A threonine on a strand of the AroM family protein from Sutterella wadsworthensis lay at the centre of the site studied here, flanked by leucines, a valine and an arginine. The binder was a 124-residue nanobody, numbered sequentially along its chain rather than by an antibody scheme. Every structure, gain, loss and tie described here was computed, not measured.

Target sequence: MKKFATLTIGQAPRPDLAPVFNAIAPAGTEVVHAGCLDGLTKAEVDKQFAPVESEGLLTSRMLDGTAVVLGKSAVRKALQEKIHQLEKAGCSPIVLLCTGEFEGLTTEKVRLIEPDRLLPPVFAALLNPLQVGVMVPLIEQAQSELNKWRGSCKDGRLIES

Starting nanobody: QVQLVESGGGLVQAGDSLTLSCAASGRIFELIAVGWFRQHPGKEREFVASILWDGDKTYYADSVKGRFTISRDDVKNMVYLQMNSLKPEDTAVYYCAALVEPDELNSARSYDYWGQGTQVTVSS

This is the structural model for those sequences.
């Protein structure tokens, strides 16, 4: 069974995006939703992700609705660790859900997809090229949710350059 | 929709204190944070301080740590910026802003709603 992963800086599954990715996944594919804050309490998040110096400060909502603030350097480190874990678990590709501008993220043999520049139909076709015609209605629903997500990440990062 | 109205700006001397107020109204129950930004003449808005809307966590730019304090009144939906030991380099237009969806807390581009701004001038 093929696996692909979504990876959020917060806690998985993202209730706004997970149903979209579950719906567009090809038949015979397992979708693994992972997050940097999975299994952590607010107290643990506040300790492990404390901002340092004058770095970027990211916000996220935990699954219980609690808002947290995360230092960008700690998030980058956690993202890199999760990418390696997902790669070793056989996940390919890995889709980053709102990566911002995290320089230097790497994989050994797994394609890392940053969908902030991709249209949802192209994104869906990359996941399931044999079912493109059947997925048109799902692509329209996915486009609506992904446009909201792309607006948050893309506007905050790409426009500032 | 969120509406923000700043008040409390003015002309003060170096070493003085000043408190800015921001009244928040509208759809404010789901905000992530309210922040203060400032804009020096000819420059872009820079982060000053922010407070989480449903918590007690506060965040400050290094240039104001120890001098400025952000706080809120949950009943009145007011956010305050207490500015102590003011310096001429604090002279700027100060803006209150609201962050409604998770994004970067200390980037002006992340904030969707803005007040009109209030001028703070610190003379030497």
């Amino acid at each position: 069974m093929k696996k692909f992963a979504t990876l959020t800086i917060g806690q998985a599954p993202r209730p706004d995006l997970a149903p979209v990715f579950n719906a567009i996944a090809p038949a015979g594919t397992e979708v693994v939703h992972a997050g940097c804050l999975d299994g952590l309490t607010k107290a643990e998040v506040d300790k492990q992700f404390a901002p340092v110096e004058s770095e970027g400060l990211l916000t996220s909502r935990m699954l219980d609705g609690t808002a947290v603030v995360l230092g960008k350097s700690a998030v980058r480190k956690a993202l890199q660790e999760k990418i390696h874990q997902l790669e070793k678990a056989g996940c390919s590709p890995i889709v980053l859900l709102c990566t911002g501008e995290f320089e230097g993220l790497t994989t050994e043999k797994v394609r890392l997809i940053e969908p902030d520049r991709l249209l949802p139909p192209v994104f869906a076709a990359l996941l399931n090229p044999l079912q493109v015609g059947v997925m048109v209605p799902l692509i329209e629903q996915a486009q609506s949710e992904l446009n909201k997500w792309r607006g948050s990440c893309k506007d905050g990062r790409l426009i500032e350059s | 929709q969120v509406q923000l109205v700043e008040s409390g700006g003015g002309l003060v001397q170096a070493g003085d204190s000043l408190t800015l107020s921001c009244a928040a109204s509208g759809r404010i129950f789901e905000l992530i944070a309210v922040g203060w930004f400032r804009q020096h003449p000819g420059k872009e808005r820079e982060f000053v301080a922010s407070i989480l809307w449903d918590g007690d966590k506060t965040y400050y730019a290094d240039s104001v740590k120890g001098r400025f304090t952000i706080s809120r009144d949950d009943v009145k939906n007011m956010v305050y910026l207490q500015m102590n030991s003011l310096k001429p380099e604090d002279t700027a237009v100060y803006y209150c802003a609201a962050l409604v969806e998770p994004d970067e807390l200390n980037s002006a581009r992340s904030y969707d709603y803005w007040g009109q701004g209030t001028q703070v001038t610190v003379s030497s």

In the starting model, the binder's CDR3 ran along that strand, with Asp103 and Leu105 forming backbone hydrogen bonds to target Thr59 and Leu57, respectively. CDR2 covered target Val69, and CDR1 reached target Arg61. Each mutant was built on the running best and compared with it.

## Mutant 1: Glu104→Gln

The takeaway for Glu104→Gln was that predicted binding held steady. This CDR3 glutamate had rested against target Leu58, whereas glutamine only grazed that residue, Gly56, Leu57 and Glu101. Removing the charge apparently mattered little, and the swap was not kept.

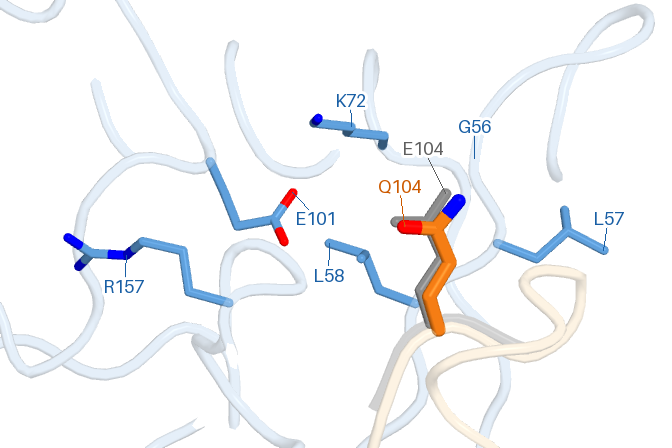
Glu104→Gln near target Leu58, Lys72 and Glu101, with the old side chain gray, the new one orange and target residues blue. Here and below, any dashes link polar atoms that lie close in one sampled model; the text counts only contacts that most of the models share.

## Mutant 2: Leu31→Tyr

With Leu31→Tyr, modelled recognition of the target deteriorated. Both side chains at this CDR1 position merely brushed target Arg61, but neighbouring binder Glu30 lost its backbone hydrogen bond to that arginine. The larger ring may have disturbed the loop, outweighing new contacts from binder Asp54 to target Ala67 and binder Leu99 to target Thr59. Leucine stayed.

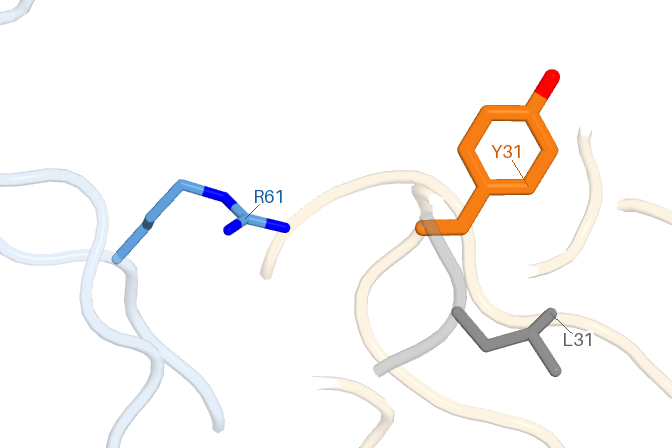
Leu31→Tyr beside target Arg61.

## Mutant 3: Leu99→Gln

For the binder carrying Leu99→Gln, predicted association was favored over the running best. In CDR3, leucine had hardly reached target Thr59, while glutamine hydrogen-bonded to it. An amide probably suited this polar threonine better than a hydrocarbon did. Binder Glu101 also settled against target Ser152. This mutant became the running best.

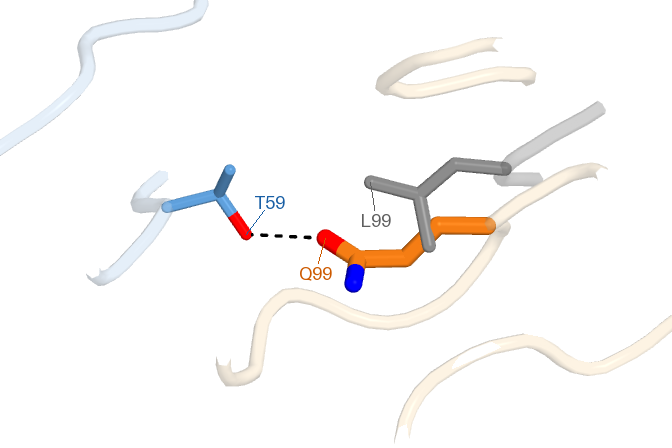
Leu99→Gln beside target Thr59.

## Mutant 4: Leu31→Ile, Asp56→Asn, Asp103→Asn, Arg109→His

The outcome of Leu31→Ile, Asp56→Asn, Asp103→Asn and Arg109→His together was a predicted loss of binding. In CDR3, His109 gave up the arginine's salt bridge to target Asp155 and only skimmed Ser152, while Asn103 preserved the hydrogen bonds to target Thr59. Binder position 31 remained marginal, and position 56 in CDR2 still had no lasting contact. The salt bridge was the visible casualty, but no single swap could be blamed. The set was dropped.

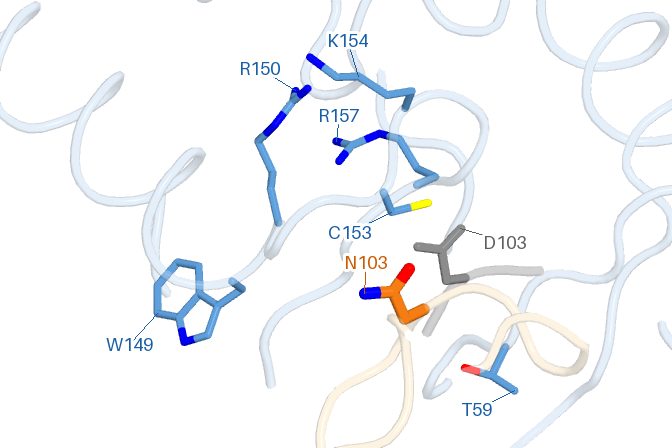
Asp103→Asn among target Thr59, Trp149 and Lys154.

## Mutant 5: Gln99→Asn

Gln99→Asn yielded a binder predicted to grip the target far less firmly. Glutamine had hydrogen-bonded to target Thr59, but the mutant could not be placed reliably. Asparagine offers the same amide one carbon closer to the backbone, so reach may have mattered, although that alone hardly explained so large a drop. Gln99 stayed.

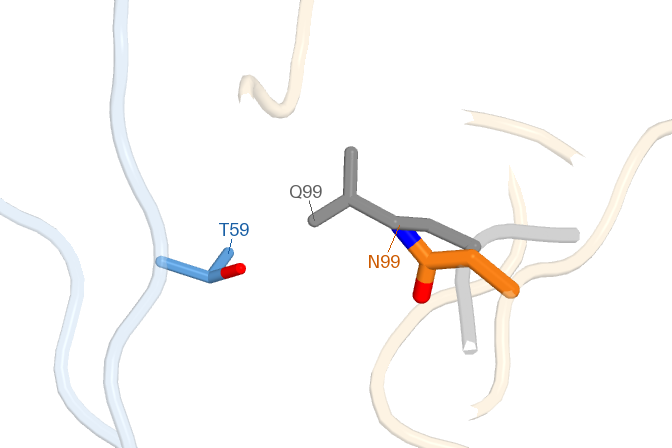
Gln99→Asn next to target Thr59.

## Mutant 6: Arg109→His, Ser110→Gly

What Arg109→His and Ser110→Gly did to computed binding was strengthen it. The salt bridge to target Asp155 disappeared, as did the serine's faint touch on target Lys154 and binder Glu101's contact with target Ser152. Neither new CDR3 residue engaged the target steadily, so the contacts did not explain the gain. The salt bridge was evidently dispensable here, and both swaps entered the running best.

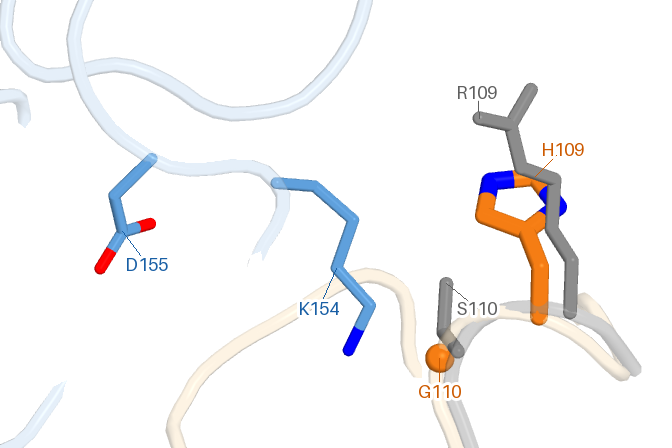
Arg109→His and Ser110→Gly near target Lys154 and Asp155.

## Mutant 7: Asp103→Asn

The takeaway for Asp103→Asn alone was that predicted binding stayed about level. The hydrogen bonds to target Thr59 involved backbone atoms and survived, consistent with their not needing the charge. Binder Asp62 came close to the similarly charged target Glu53, at no evident cost. The running best was unchanged.

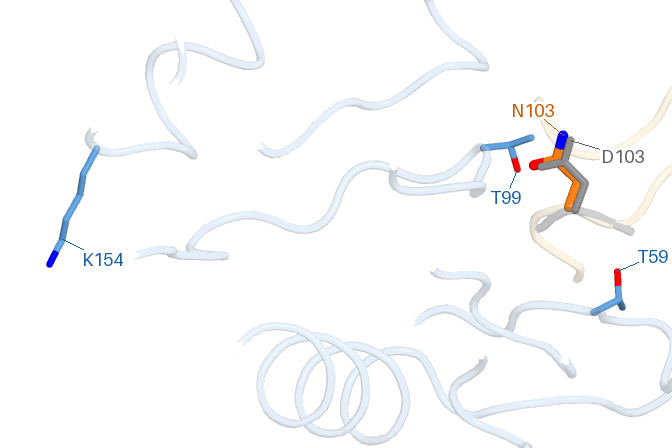
Asp103→Asn with target Thr59, Thr99 and Lys154.

## Mutant 8: Leu52→Glu, Asp56→Gly, Asp103→Asn, Glu104→Tyr

With Leu52→Glu, Asp56→Gly, Asp103→Asn and Glu104→Tyr, modelled recognition improved. In CDR2, Glu52 kept the leucine's contact with target Val69 and added a salt bridge to Lys42, while Gly56 stayed clear of the interface. Asn103 retained its bonds to target Thr59 and gained one to Ser152. Tyr104 traded a salt bridge with target Lys72 for hydrogen bonds to Lys72 and Glu101, lying against Gly56, Leu58 and Lys72. Tyrosine's ring and hydroxyl plausibly suited this partly greasy, partly charged patch.

The binder also shifted. Its Ile32 reached target Ala67, its Val100 made a backbone hydrogen bond to target Arg61, and its His109 met target Lys154. Binder Lys57 no longer sat near the like charge of target Lys42. Credit could not be divided among the swaps, and all four were carried forward.

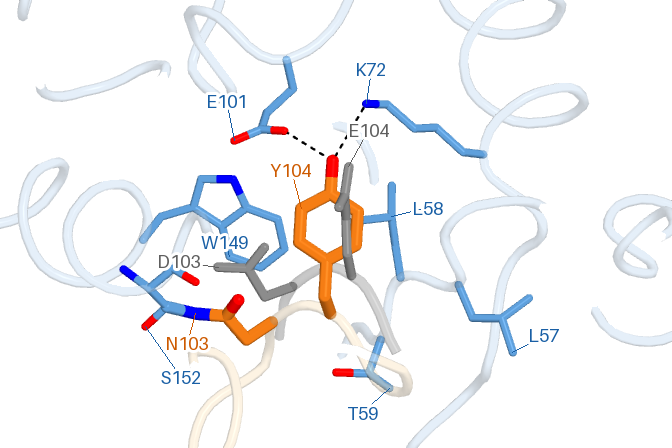
Glu104→Tyr and Asp103→Asn with target Leu58, Thr59, Lys72, Glu101 and Ser152.

## Mutant 9: Ile32→Tyr, Val100→Tyr, Pro102→Leu, His109→Ile

For the binder carrying Ile32→Tyr, Val100→Tyr, Pro102→Leu and His109→Ile, predicted association was strongly disfavored relative to the running best. No dependable binding geometry emerged. Binder Ile32, Val100 and Pro102 had lined the target from Thr59 to Arg61, while His109 had lain along Gly151 to Lys154 and hydrogen-bonded to the Gly151 backbone. Added bulk or the loss of proline's rigidity might have spoiled the fit. None was kept.

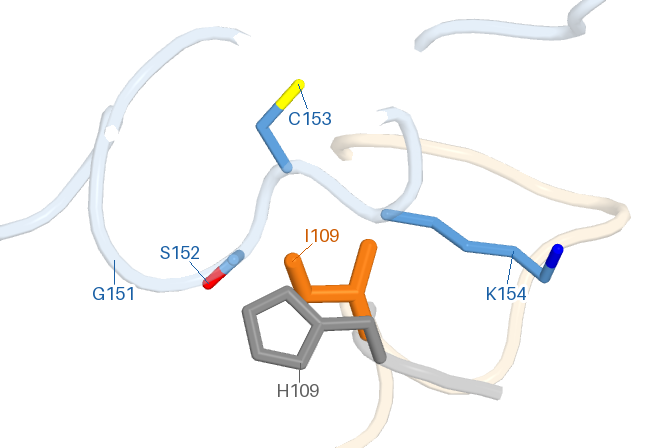
His109→Ile, laid onto the earlier design's pose, beside target Gly151 to Lys154.

## Mutant 10: Tyr59→Phe, Gly110→Met

The outcome of Tyr59→Phe with Gly110→Met was a large predicted loss of binding. In CDR2, Phe59 kept the contacts with target Leu57 and Val69 and added Pro51. Met110 grazed target Leu158 instead of Ser152. The binder moved, gaining hydrogen bonds to the target backbone at Ala67 and Val69 but bringing its Glu52 near the negative target Asp46. Its CDR3 also lost packing against target Gly56, Lys72 and Lys154. This rearrangement probably did the damage, and both swaps were discarded.

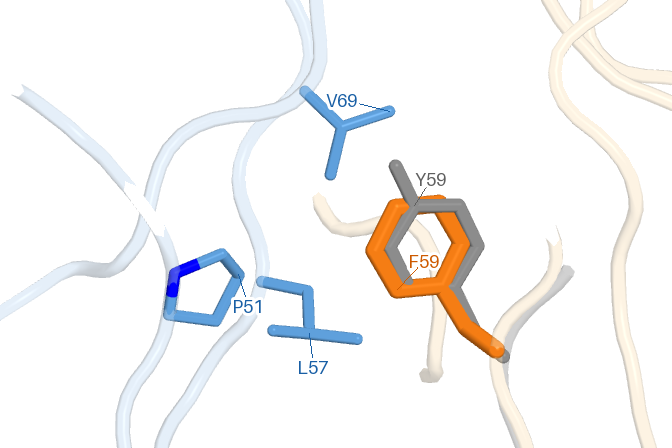
Tyr59→Phe with target Pro51, Leu57 and Val69.

## Mutant 11: Leu31→Ile, Pro102→Met

Leu31→Ile with Pro102→Met yielded a binder expected to hold the target much less firmly. Ile31 stayed peripheral. Met102 extended the proline's contact with target Ser60 to Thr59 and Trp149, binder Asn103 and Tyr104 also reached that tryptophan, and binder Glu101 paired with target Lys148. However, binder Ile32, Val100 and His109 lost their respective contacts with target Ala67, Arg61 and Lys154. Proline may have been holding CDR3 in shape, though the swaps were not separated. Neither was kept.

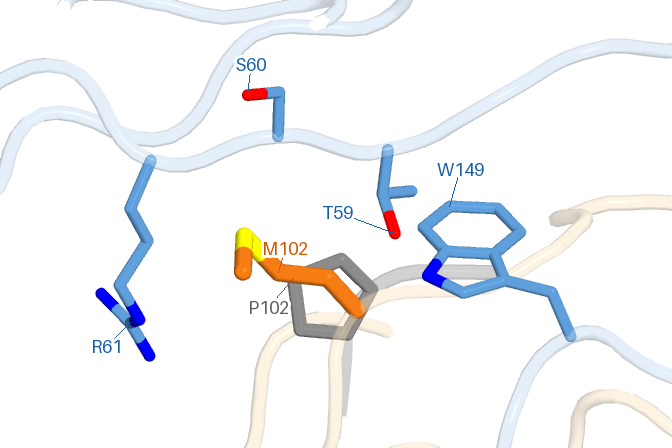
Pro102→Met near target Thr59, Ser60 and Trp149.

## Mutant 12: Glu52→Tyr, Val100→Asp

What Glu52→Tyr and Val100→Asp did to computed binding was weaken it sharply. The mutant had no trustworthy placement on the target. Tyrosine could not reproduce the salt bridge to target Lys42, and aspartate introduced a charge where valine had made a backbone hydrogen bond to target Arg61. Either could have been responsible, and both were dropped.

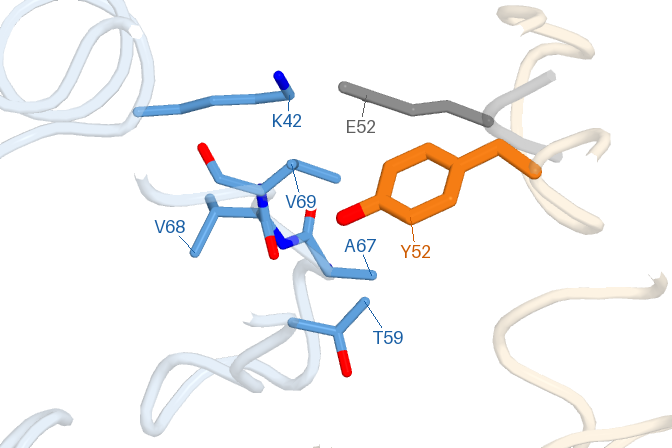
Glu52→Tyr near target Lys42 and Val69.

## Mutant 13: Ile32→Val, Asn103→Phe, His109→Leu, Gly110→Asp

The takeaway for Ile32→Val, Asn103→Phe, His109→Leu and Gly110→Asp was that predicted binding deteriorated severely. No convincing complex formed. Valine shortened a side chain touching target Thr59, Arg61 and Ala67. Phenylalanine and leucine removed polar groups beside target Ser152 and Gly151, and aspartate put a charge in place of a flexible glycine. The cause remained unresolved, and the running best stood.

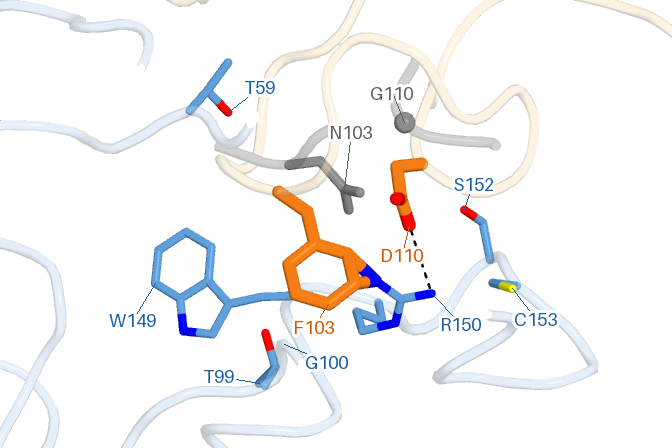
Asn103→Phe and Gly110→Asp near target Thr59, Trp149 and Ser152.

## Mutant 14: Ile32→Leu

With Ile32→Leu, modelled recognition deteriorated greatly. Leucine still met target Arg61 and Ala67 but lost Thr59. The binder shifted, bringing its Gln99 against that threonine and parting its His109 from target Lys154. Since the two side chains are isomers, isoleucine's branch near the backbone probably provided the better fit. Ile32 stayed.

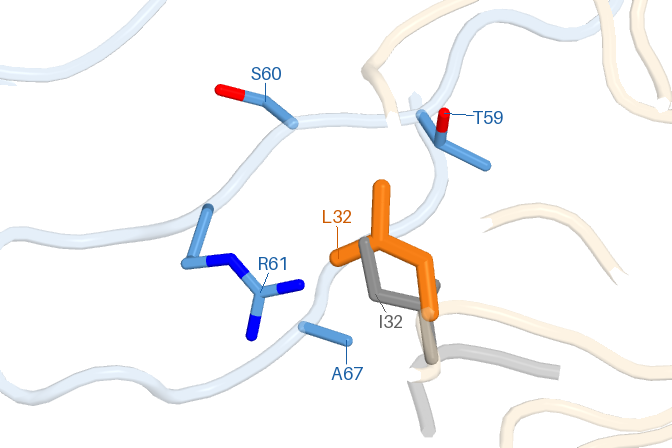
Ile32→Leu among target Thr59, Arg61 and Ala67.

## Mutant 15: His109→Val

For the binder carrying His109→Val, predicted association was on par with the running best. Valine gave up the hydrogen bond to target Gly151 and the packing along Gly151 to Lys154, leaving only a light touch on Cys153. Those contacts apparently contributed little on balance. The swap was not adopted.

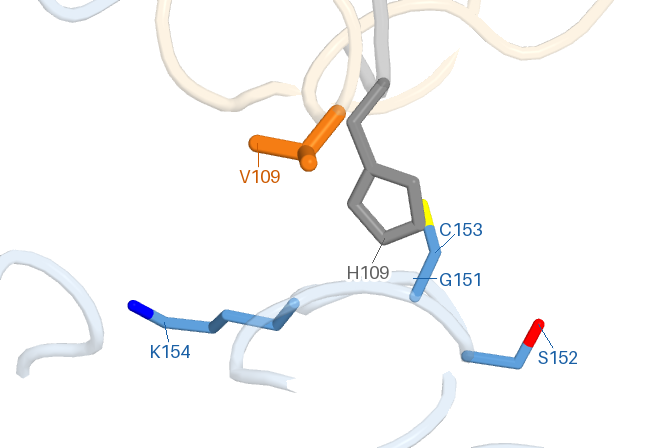
His109→Val beside target Gly151 to Lys154.

## The final design

Mutant 8 was the overall best, with a confidently modelled interface and far better predicted binding than the start. It carried Leu52→Glu, Asp56→Gly, Leu99→Gln, Asp103→Asn, Glu104→Tyr, Arg109→His and Ser110→Gly.

Final nanobody: QVQLVESGGGLVQAGDSLTLSCAASGRIFELIAVGWFRQHPGKEREFVASIEWDGGKTYYADSVKGRFTISRDDVKNMVYLQMNSLKPEDTAVYYCAAQVEPNYLNSAHGYDYWGQGTQVTVSS

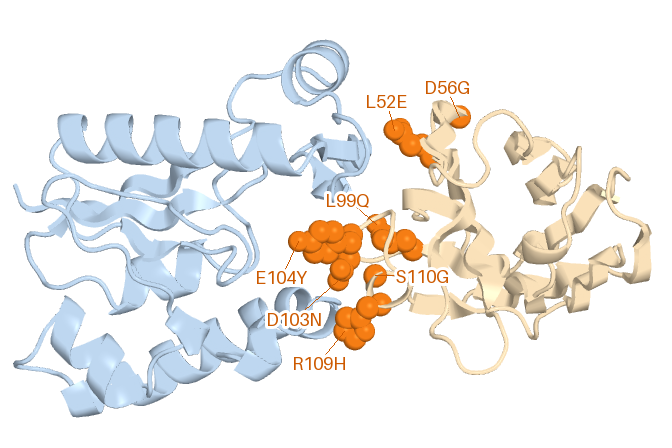
The final complex, with the target pale blue, the binder pale orange and side chains that differ from the start as orange spheres.

The predictions favored a CDR3 paired with the target strand at Leu57 and Thr59, through the backbone of binder positions 103 and 105. Binder Leu105 and Tyr59 covered target Leu57 and Val69, and binder Asn106 hydrogen-bonded to the nearby target backbone, although none was tested alone. The clearest preferences were around target Thr59: a long amide, glutamine, at binder position 99 and isoleucine at 32.

With less certainty, because they arrived together, the models favored a binder acid at 52 facing target Lys42, a small polar residue at 103 near target Ser152, and tyrosine at 104 by target Leu58 and Lys72. Binder position 109 tolerated histidine or valine. The predictions argued against asparagine at binder position 99, leucine at 32 and tyrosine at 31. Replacing binder Val100, Pro102 or Gly110 also looked risky, though only in combinations, and extra contacts did not pay when existing ones were lost.